Shaping a minibinder to an Acinetobacter acetyltransferase

A tyrosine on one of the target's β-strands lay at the heart of the binding site, where two helices and the tail of a 92-residue minibinder converged. The target was a GNAT family N-acetyltransferase from Acinetobacter, possibly a single domain of it. All structures and binding changes described here were computed, not measured.

Target sequence: HKIIYRLIYTENGVVKGFLDGYLNPENNIAEIRAFYLLGEIQRKGVGRALFQKFYQCALNQGYAFIRLEVFNKNPSRFFYEKMGAKLTGEAELPEFGLGITELFYEWEL

Starting binder sequence: MSIFNEFFFALRRYRREHPNVSEEELREAGREILEELLESSPEGSDEEVSDSESDDPDPFGIIETSSSGESLEDMLLILLNLFVSGDLTPLV

Modelled complex:
């Protein structure tokens, strides 16, 4: 059974972004399925705060891994690398065009 | 690829193909795309919402959802609202 864990960022009751986590206790993997922020709140550290809160939850709950998938062209990949993620794989996504791939990132907890 | 990312890119494609679309028309098209994705996705049926143990406020006012009331559809509607309301940046 997979477990949903969600973090929603608001300002004055207005949603400005969220992180959607999909936790599997059977294999001890905590997956980030969605991570979206409005551009107007970029550079305020909100993304780091959301991720760090998810990371701490996964660690405290005894999960062994955090995993996510990101397009190779998405600059957020460098954010994850700076936070210690390991690139573990890459898969082509031909339906999205030439040179488009999906990168697999992992944190071992 | 997650259903959230599939929805985001479908919305982006629709807006690119309809550059003069109104906000109201984009919301309506978005709801139709959402319905189509949910009909084709088996992942929306297996759900148990985590009861978060962290009640500590952080400096950014982040809200952990412990509710069992939010569905996958509710979160996709939130994504649609974010997409229509501003520049939305996928981090994954």
């Amino acid at each position: 059974h997979k477990i949903i864990y969600r973090l929603i960022y608001t300002e004055n009751g207005v949603v400005k972004g969220f992180l959607d986590g999909y936790l599997n206790p059977e294999n001890n993997i905590a997956e980030i399925r969605a991570f979206y922020l409005l551009g107007e709140i970029q550079r305020k550290g909100v993304g780091r705060a959301l991720f760090q809160k998810f990371y701490q939850c996964a660690l405290n709950q005894g999960y062994a891994f955090i995993r996510l998938e990101v397009f190779n062209k998405n600059p957020s990949r460098f954010f994850y690398e700076k936070m210690g993620a390991k690139l573990t794989g890459e898969a082509e996504l031909p339906e999205f065009g030439l040179g488009i791939t999906e990168l697999f990132y992992e944190w071992e907890l | 690829m997650s259903i959230f990312n599939e929805f985001f890119f479908a919305l982006r494609r629709y807006r690119r193909e309809h550059p003069n679309v109104s906000e109201e028309e984009l919301r309506e098209a978005g709801r139709e795309i959402l319905e189509e994705l949910l009909e084709s996705s088996p992942e929306g049926s297996d759900e148990e919402v985590s009861d978060s143990e962290s009640d500590d406020p952080d400096p950014f006012g982040i809200i952990e959802t412990s509710s069992s009331g939010e569905s996958l559809e509710d979160m996709l509607l939130i994504l649609l609202n974010l997409f229509v309301s501003g520049d939305l940046t996928p981090l994954v």

This tyrosine, target Tyr36, lay alongside target Phe18, and the binder's first and third helices covered the pair. A long binder loop followed the target's strand from Ile4 to Ile8, while the binder's tail paired with target Phe35 and Leu37. Each round changed the best design so far and was compared with it.

In round 1, changing glutamate 48 to leucine and isoleucine 78 to alanine reduced predicted affinity. Position 48, in the loop, lost its backbone hydrogen bond to target Ile4, and the small alanine in the third helix no longer reached target Phe18. Either loss could have mattered, and both changes were dropped.

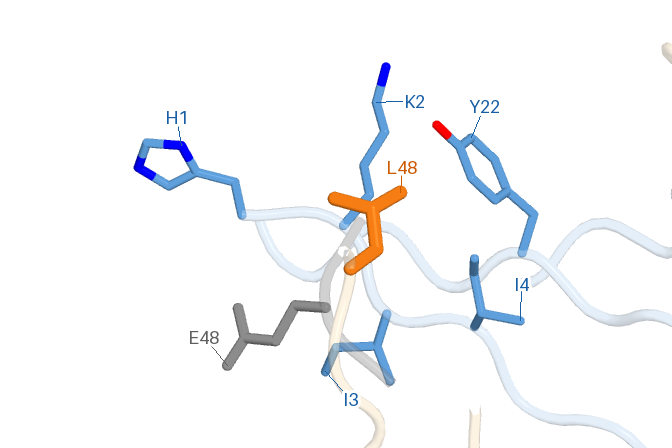
Glutamate 48 to leucine near target His1 and Ile4, with the old side chain gray, the new one orange and target residues blue. Throughout, dashed lines are the polar contacts of just the one model drawn; the description keeps to bonds found in a majority of the models.

Round 2 changed phenylalanine 4 to tyrosine, isoleucine 63 to arginine and threonine 89 to arginine, and the model indicated increased binding. In the first helix, Tyr4 preserved the ring's packing while its hydroxyl added a hydrogen bond to target Asp20. The arginines kept their backbone pairing and added packing, Arg63 on target Ile8 and Arg89 on target Gly39. The credit could not be divided, and all three were carried forward.

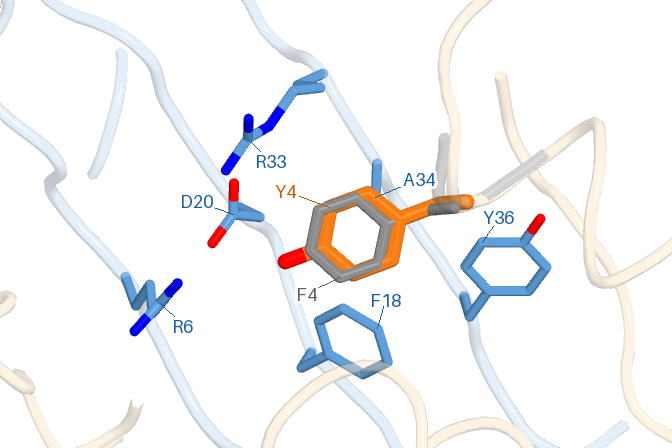
Phenylalanine 4 to tyrosine among target Phe18, Asp20, Arg33 and Tyr36.

With serine 67 to alanine and leucine 82 to valine introduced in round 3, predicted affinity fell. Ser67 had only grazed the target, but the shorter Val82, in the third helix, lost target Lys16 and Phe18. Insufficient reach was the likelier cause, and neither change was kept.

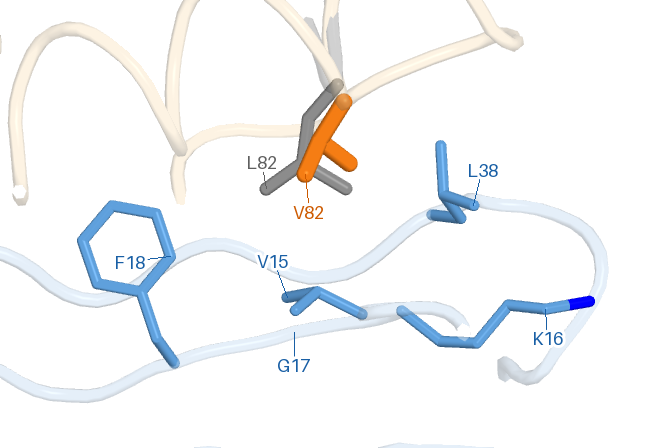
Leucine 82 to valine beside target Val15, Lys16, Phe18 and Leu38.

Round 4 combined tyrosine 4 to methionine, phenylalanine 8 to tyrosine and glutamate 64 to serine, a set predicted to be roughly neutral. Met4 kept target Phe18 and Ala34 but lost Asp20, Tyr8 still lay against target Tyr36, and Ser64 gave up a salt bridge to target Lys53. The lost polar contacts appeared dispensable in this combination, which was not adopted.

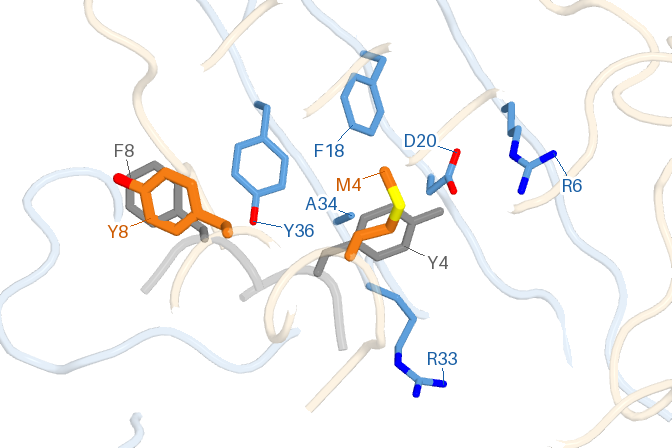
Tyrosine 4 to methionine and phenylalanine 8 to tyrosine near target Phe18, Asp20 and Tyr36.

According to the model, aspartate 58 to glutamate left binding essentially unaffected in round 5. The longer acid formed a salt bridge with target Lys53, but nearby binder Phe60 lost packing on target Lys44, Gly45 and Val46, perhaps cancelling the gain. Aspartate was retained.

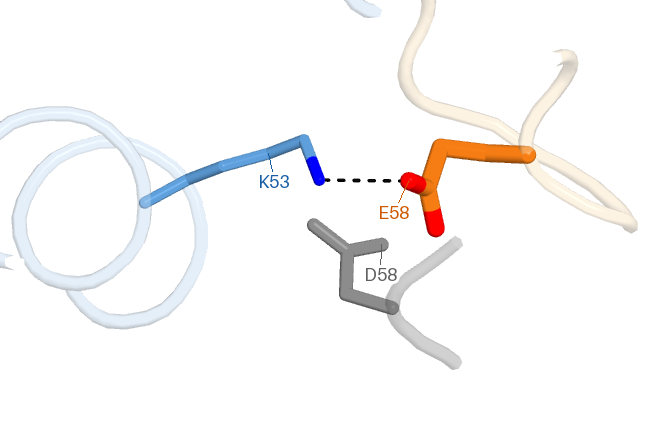
Aspartate 58 to glutamate near target Lys53, with the old binder laid onto the new pose.

Round 6 changed serine 85 to isoleucine, glycine 86 to tyrosine and proline 90 to phenylalanine, and predicted affinity declined. Ile85 made no lasting contact, and Tyr86 reached target Leu38. In the tail, Phe90 rested on target Asn74 and Pro75 but abandoned Tyr36, as did the binder's first helix. Uncovering that tyrosine plausibly outweighed the new packing, and the set was rejected.

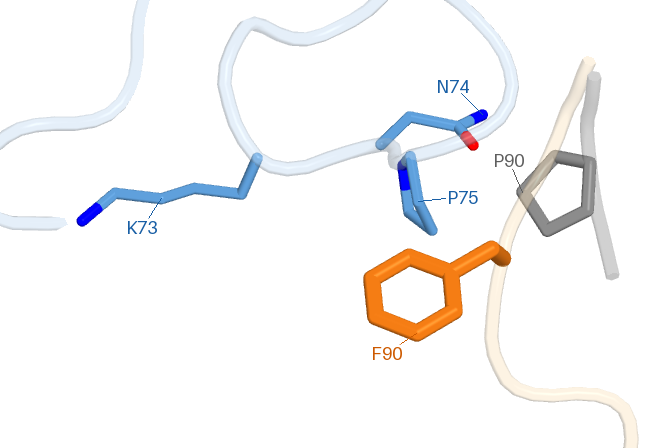
Proline 90 to phenylalanine beside target Asn74 and Pro75, with the old binder laid onto the new pose.

In round 7, phenylalanine 8 to tryptophan, arginine 63 to glutamate and leucine 72 to glutamine lowered computed affinity. Trp8 still met target Tyr36, and position 72 remained peripheral. The clearest difference was that Glu63 neither paired with nor packed against target Ile8, although its share of the decline was unknown. None was kept.

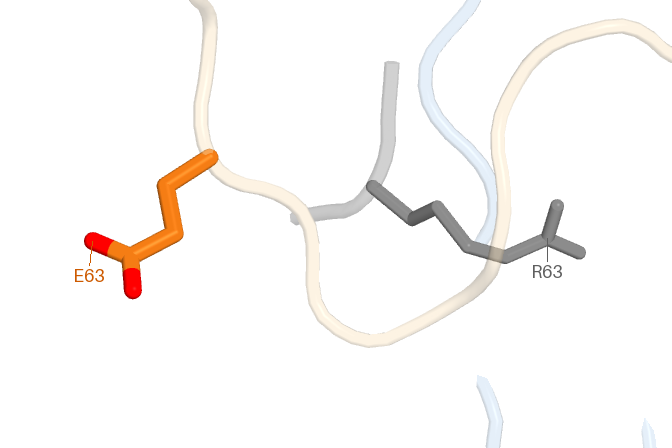
Arginine 63 to glutamate, with the old binder laid onto the new pose and no target residue close enough to draw.

The model found binding little altered by aspartate 55 to histidine in round 8. Neither side chain engaged the target consistently from this loop position, and the change was set aside.

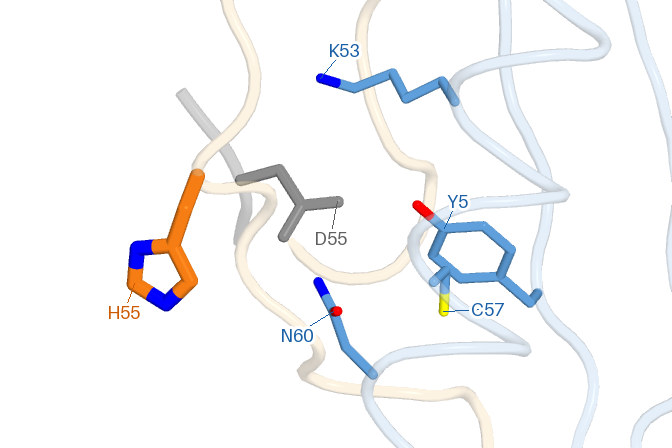
Aspartate 55 to histidine, with target Tyr5, Lys53 and Asn60.

With glutamate 53 to arginine, isoleucine 62 to aspartate and leucine 79 to isoleucine in round 9, predicted affinity held steady. Position 53 stayed free, and Ile79 preserved the hydrophobic packing on target Phe18 and Tyr36. Asp62 withdrew from target Leu7, Ala49, Leu50 and Lys53, and binder Arg63 lost its backbone pairing. The contacts did not explain why this cost so little. The set was not adopted.

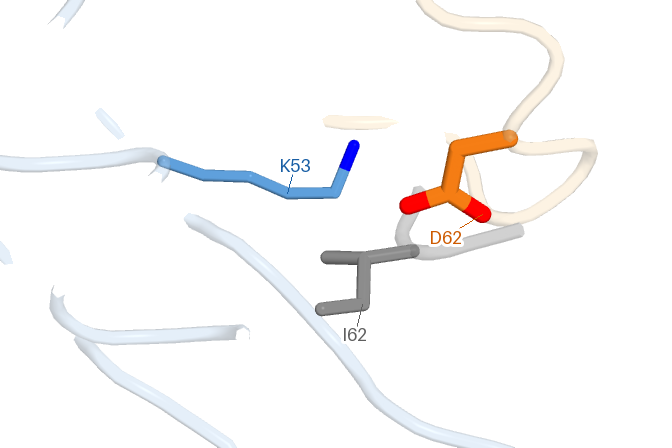
Isoleucine 62 to aspartate near target Lys53, with the old binder laid onto the new pose.

The isoleucine 62 to valine substitution of round 10 was about neutral for predicted affinity. The smaller side chain lost target Ala49 but kept Leu7, Leu50 and Lys53, while the adjacent binder backbone gained hydrogen bonds to target Tyr9 and Thr10. Isoleucine stayed.

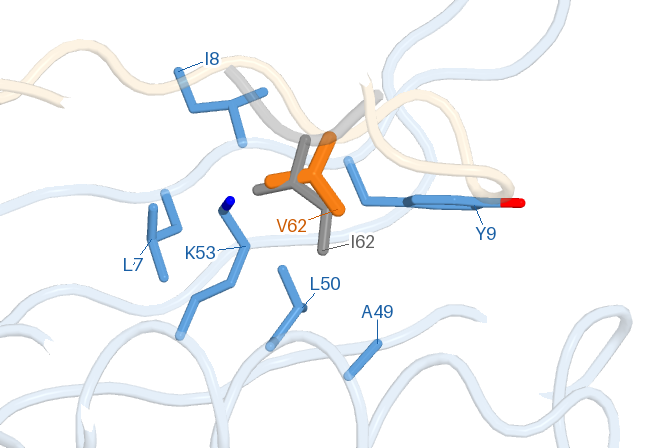
Isoleucine 62 to valine among target Leu7, Ala49, Leu50 and Lys53.

Round 11 changed methionine 75 to leucine and leucine 79 to glycine, and modelled binding decreased sharply. Leu75 kept its partners and added target Asp20. Gly79, lacking a side chain, lost target Tyr36 and scarcely met Phe18, and the first helix lost its hydrogen bonds to target Tyr36. Glycine probably left a cavity and may have loosened the third helix. Both were discarded.

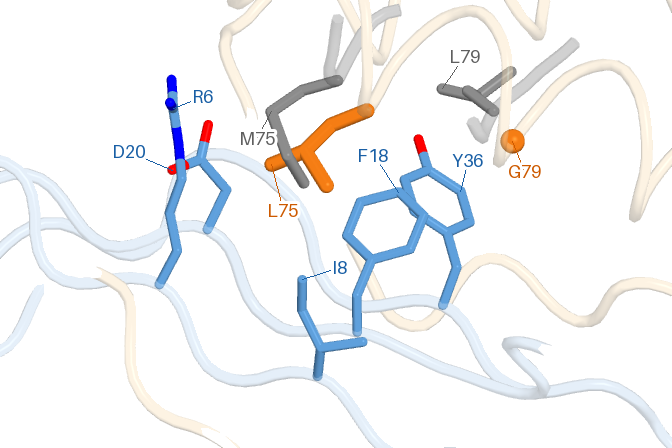
Methionine 75 to leucine and leucine 79 to glycine over target Arg6, Phe18 and Tyr36.

With aspartate 51 to asparagine in round 12, predicted affinity hardly moved. The charge was removed from a loop position with no stable target partner, and the change was not kept.

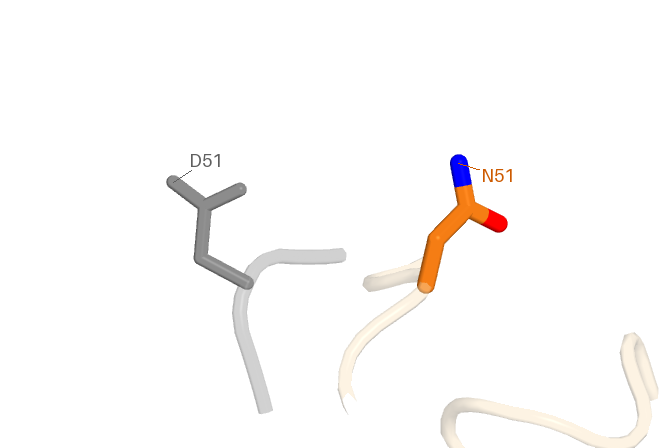
Aspartate 51 to asparagine, with the old binder laid onto the new pose and no target residue within drawing range.

In round 13, phenylalanine 8 to tyrosine alone was predicted to be neutral. Both rings packed against target Tyr36, and the hydroxyl found no target partner, so phenylalanine remained.

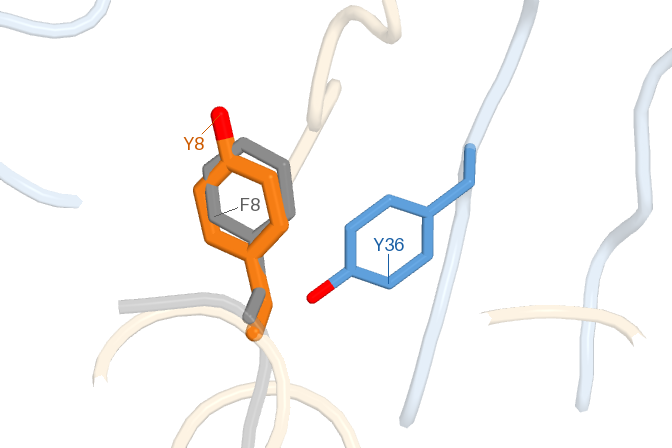
Phenylalanine 8 to tyrosine against target Tyr36.

According to the model, threonine 65 to valine increased binding in round 14. This loop residue kept its backbone pairing with target Arg6 and its packing on Arg6 and Ile8, and binder Glu70 also came to rest on target Ile8. Replacing a hydroxyl with a methyl preserved the branched shape and probably suited this nonpolar patch better. The variant became the best design so far.

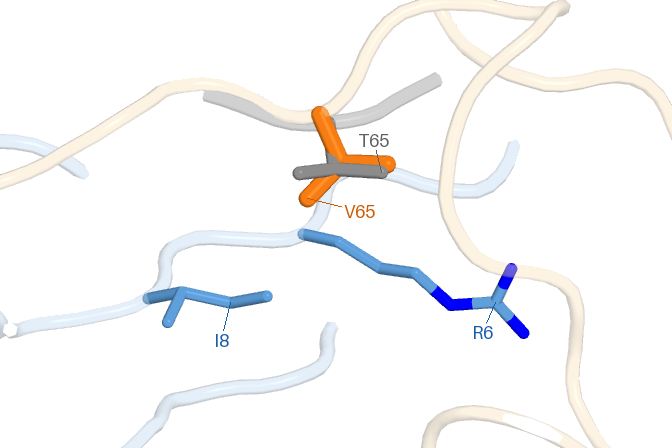
Threonine 65 to valine against target Arg6 and Ile8.

With glutamate 53 to valine and glutamate 64 to threonine in round 15, predicted affinity rose. Val53 only brushed target Gln61. Thr64 kept packing on target Tyr5 and Leu7 while giving up the hydrogen bond to Tyr5 and the salt bridge to Lys53, and binder Asp46 gained a salt bridge to target Lys2. A branched residue may have suited this strand-like stretch, but neither change was isolated. Both were carried forward.

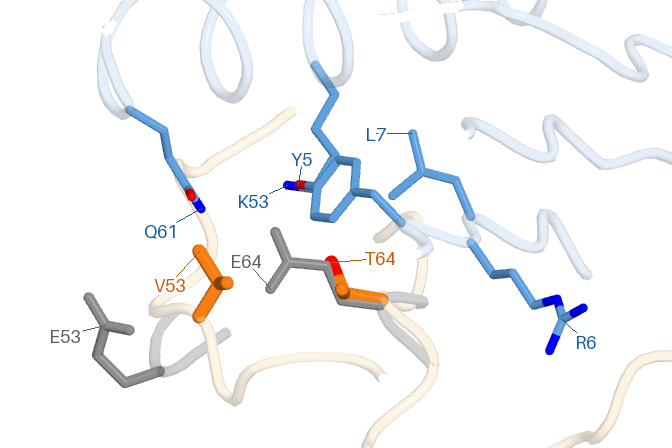
Glutamate 64 to threonine and glutamate 53 to valine near target Tyr5, Leu7, Lys53 and Gln61.

Round 16 brought methionine 1 to proline, serine 67 to threonine and leucine 79 to glutamine, which reduced predicted affinity. Pro1 added packing on target Phe71 and Leu93, and Thr67 stayed clear of the target. Gln79 lost target Tyr36, again suggesting that this position needed a hydrophobic side chain, although the loop also lost its hold on target Lys2. The set was rejected.

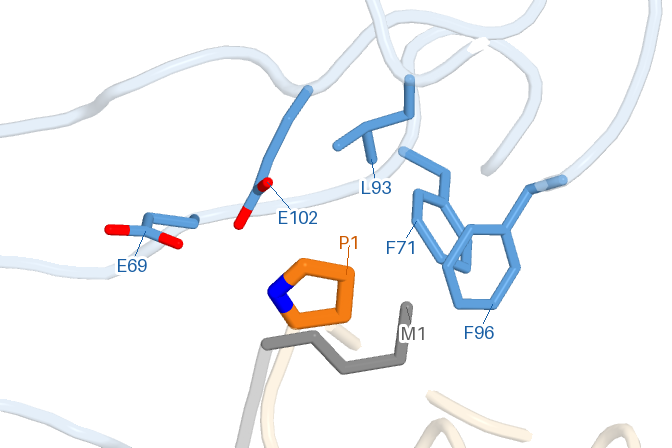
Methionine 1 to proline near target Phe71, Leu93 and Phe96.

In round 17, aspartate 56 to serine and aspartate 58 to proline decreased modelled binding. Ser56 kept the backbone hydrogen bond to target Lys53, but Pro58 could not maintain the salt bridge that Asp58 had by then formed with it. Contacts with target Lys2 also disappeared. Lost charge pairing or a reshaped loop could have been responsible, and both aspartates stayed.

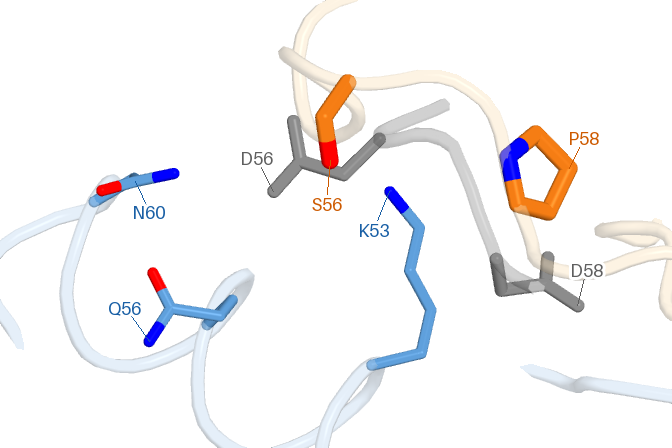
Aspartate 56 to serine and aspartate 58 to proline near target Lys53.

With aspartate 56 to histidine, phenylalanine 60 to tryptophan and leucine 82 to alanine in round 18, predicted affinity fell. His56 lost the backbone hydrogen bond to target Lys53, and Trp60 exchanged target Tyr9 for Lys44. Ala82 retained only target Leu38, echoing the lost reach of valine there. None was kept.

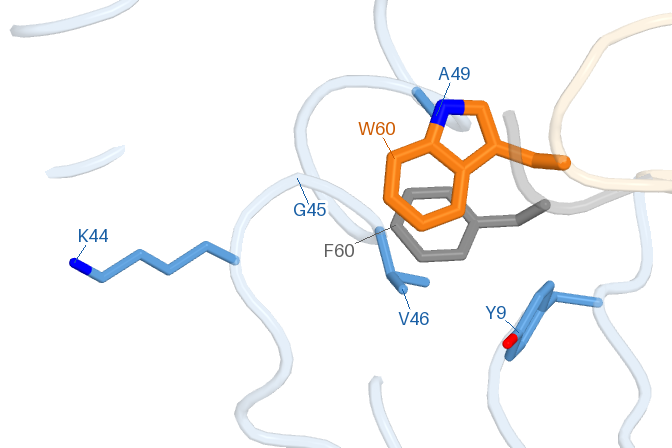
Phenylalanine 60 to tryptophan among target Tyr9, Lys44, Val46 and Ala49.

The glutamate 73 to arginine substitution in round 19 reduced predicted affinity and was dropped. Neither side chain in the third helix had a lasting target contact. The binder's loop lost contacts with target His1, Lys2 and Ile3, but how the charge reversal acted remained unclear.

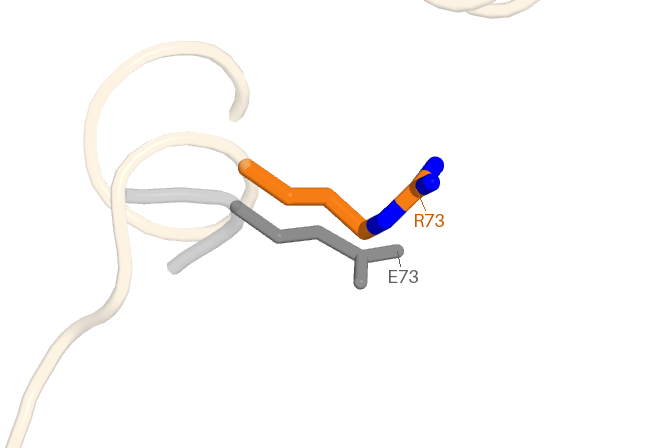
Glutamate 73 to arginine, with no target residue near enough to draw.

The best design overall came from round 15 and carried Tyr4, Val53, Arg63, Thr64, Val65 and Arg89. Its interface was modelled with confidence, and its predicted binding was far stronger than that of the starting design.

Final binder sequence: MSIYNEFFFALRRYRREHPNVSEEELREAGREILEELLESSPEGSDEEVSDSVSDDPDPFGIRTVSSSGESLEDMLLILLNLFVSGDLRPLV

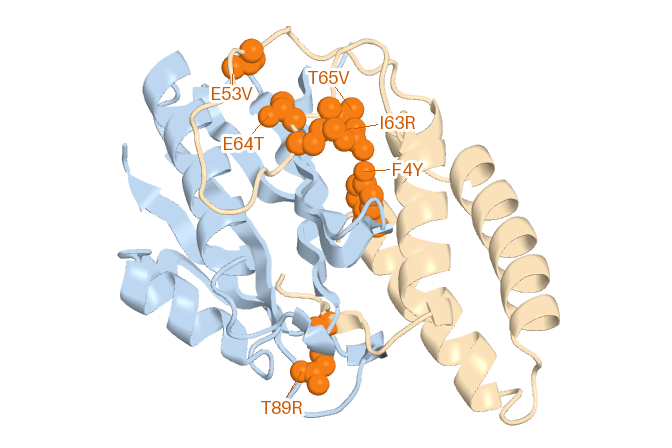
The final complex, with the target pale blue, the binder pale orange and side chains that differ from the start as orange spheres.

Overall, the predictions favored a hydrophobic cover over target Phe18 and Tyr36, with tyrosine at binder position 4, phenylalanine or tyrosine at 8, leucine or isoleucine at 79, full-length aliphatic residues at 78 and 82, and proline at 90. They also favored backbone pairing along the target's strands, through binder positions 63 and 65 in the loop and 89 and 91 in the tail. Valine at 65 was the one gain traced to a single change, while threonine at 64 and arginine at 63 and 89 were favored only in combinations. Positions 51, 55 and 62 tolerated the replacements tried. The predictions argued against reversing the charge at 73 and, from combined changes, against shrinking 78 or 82, placing glycine or glutamine at 79, uncovering target Tyr36, or removing the aspartates beside target Lys53.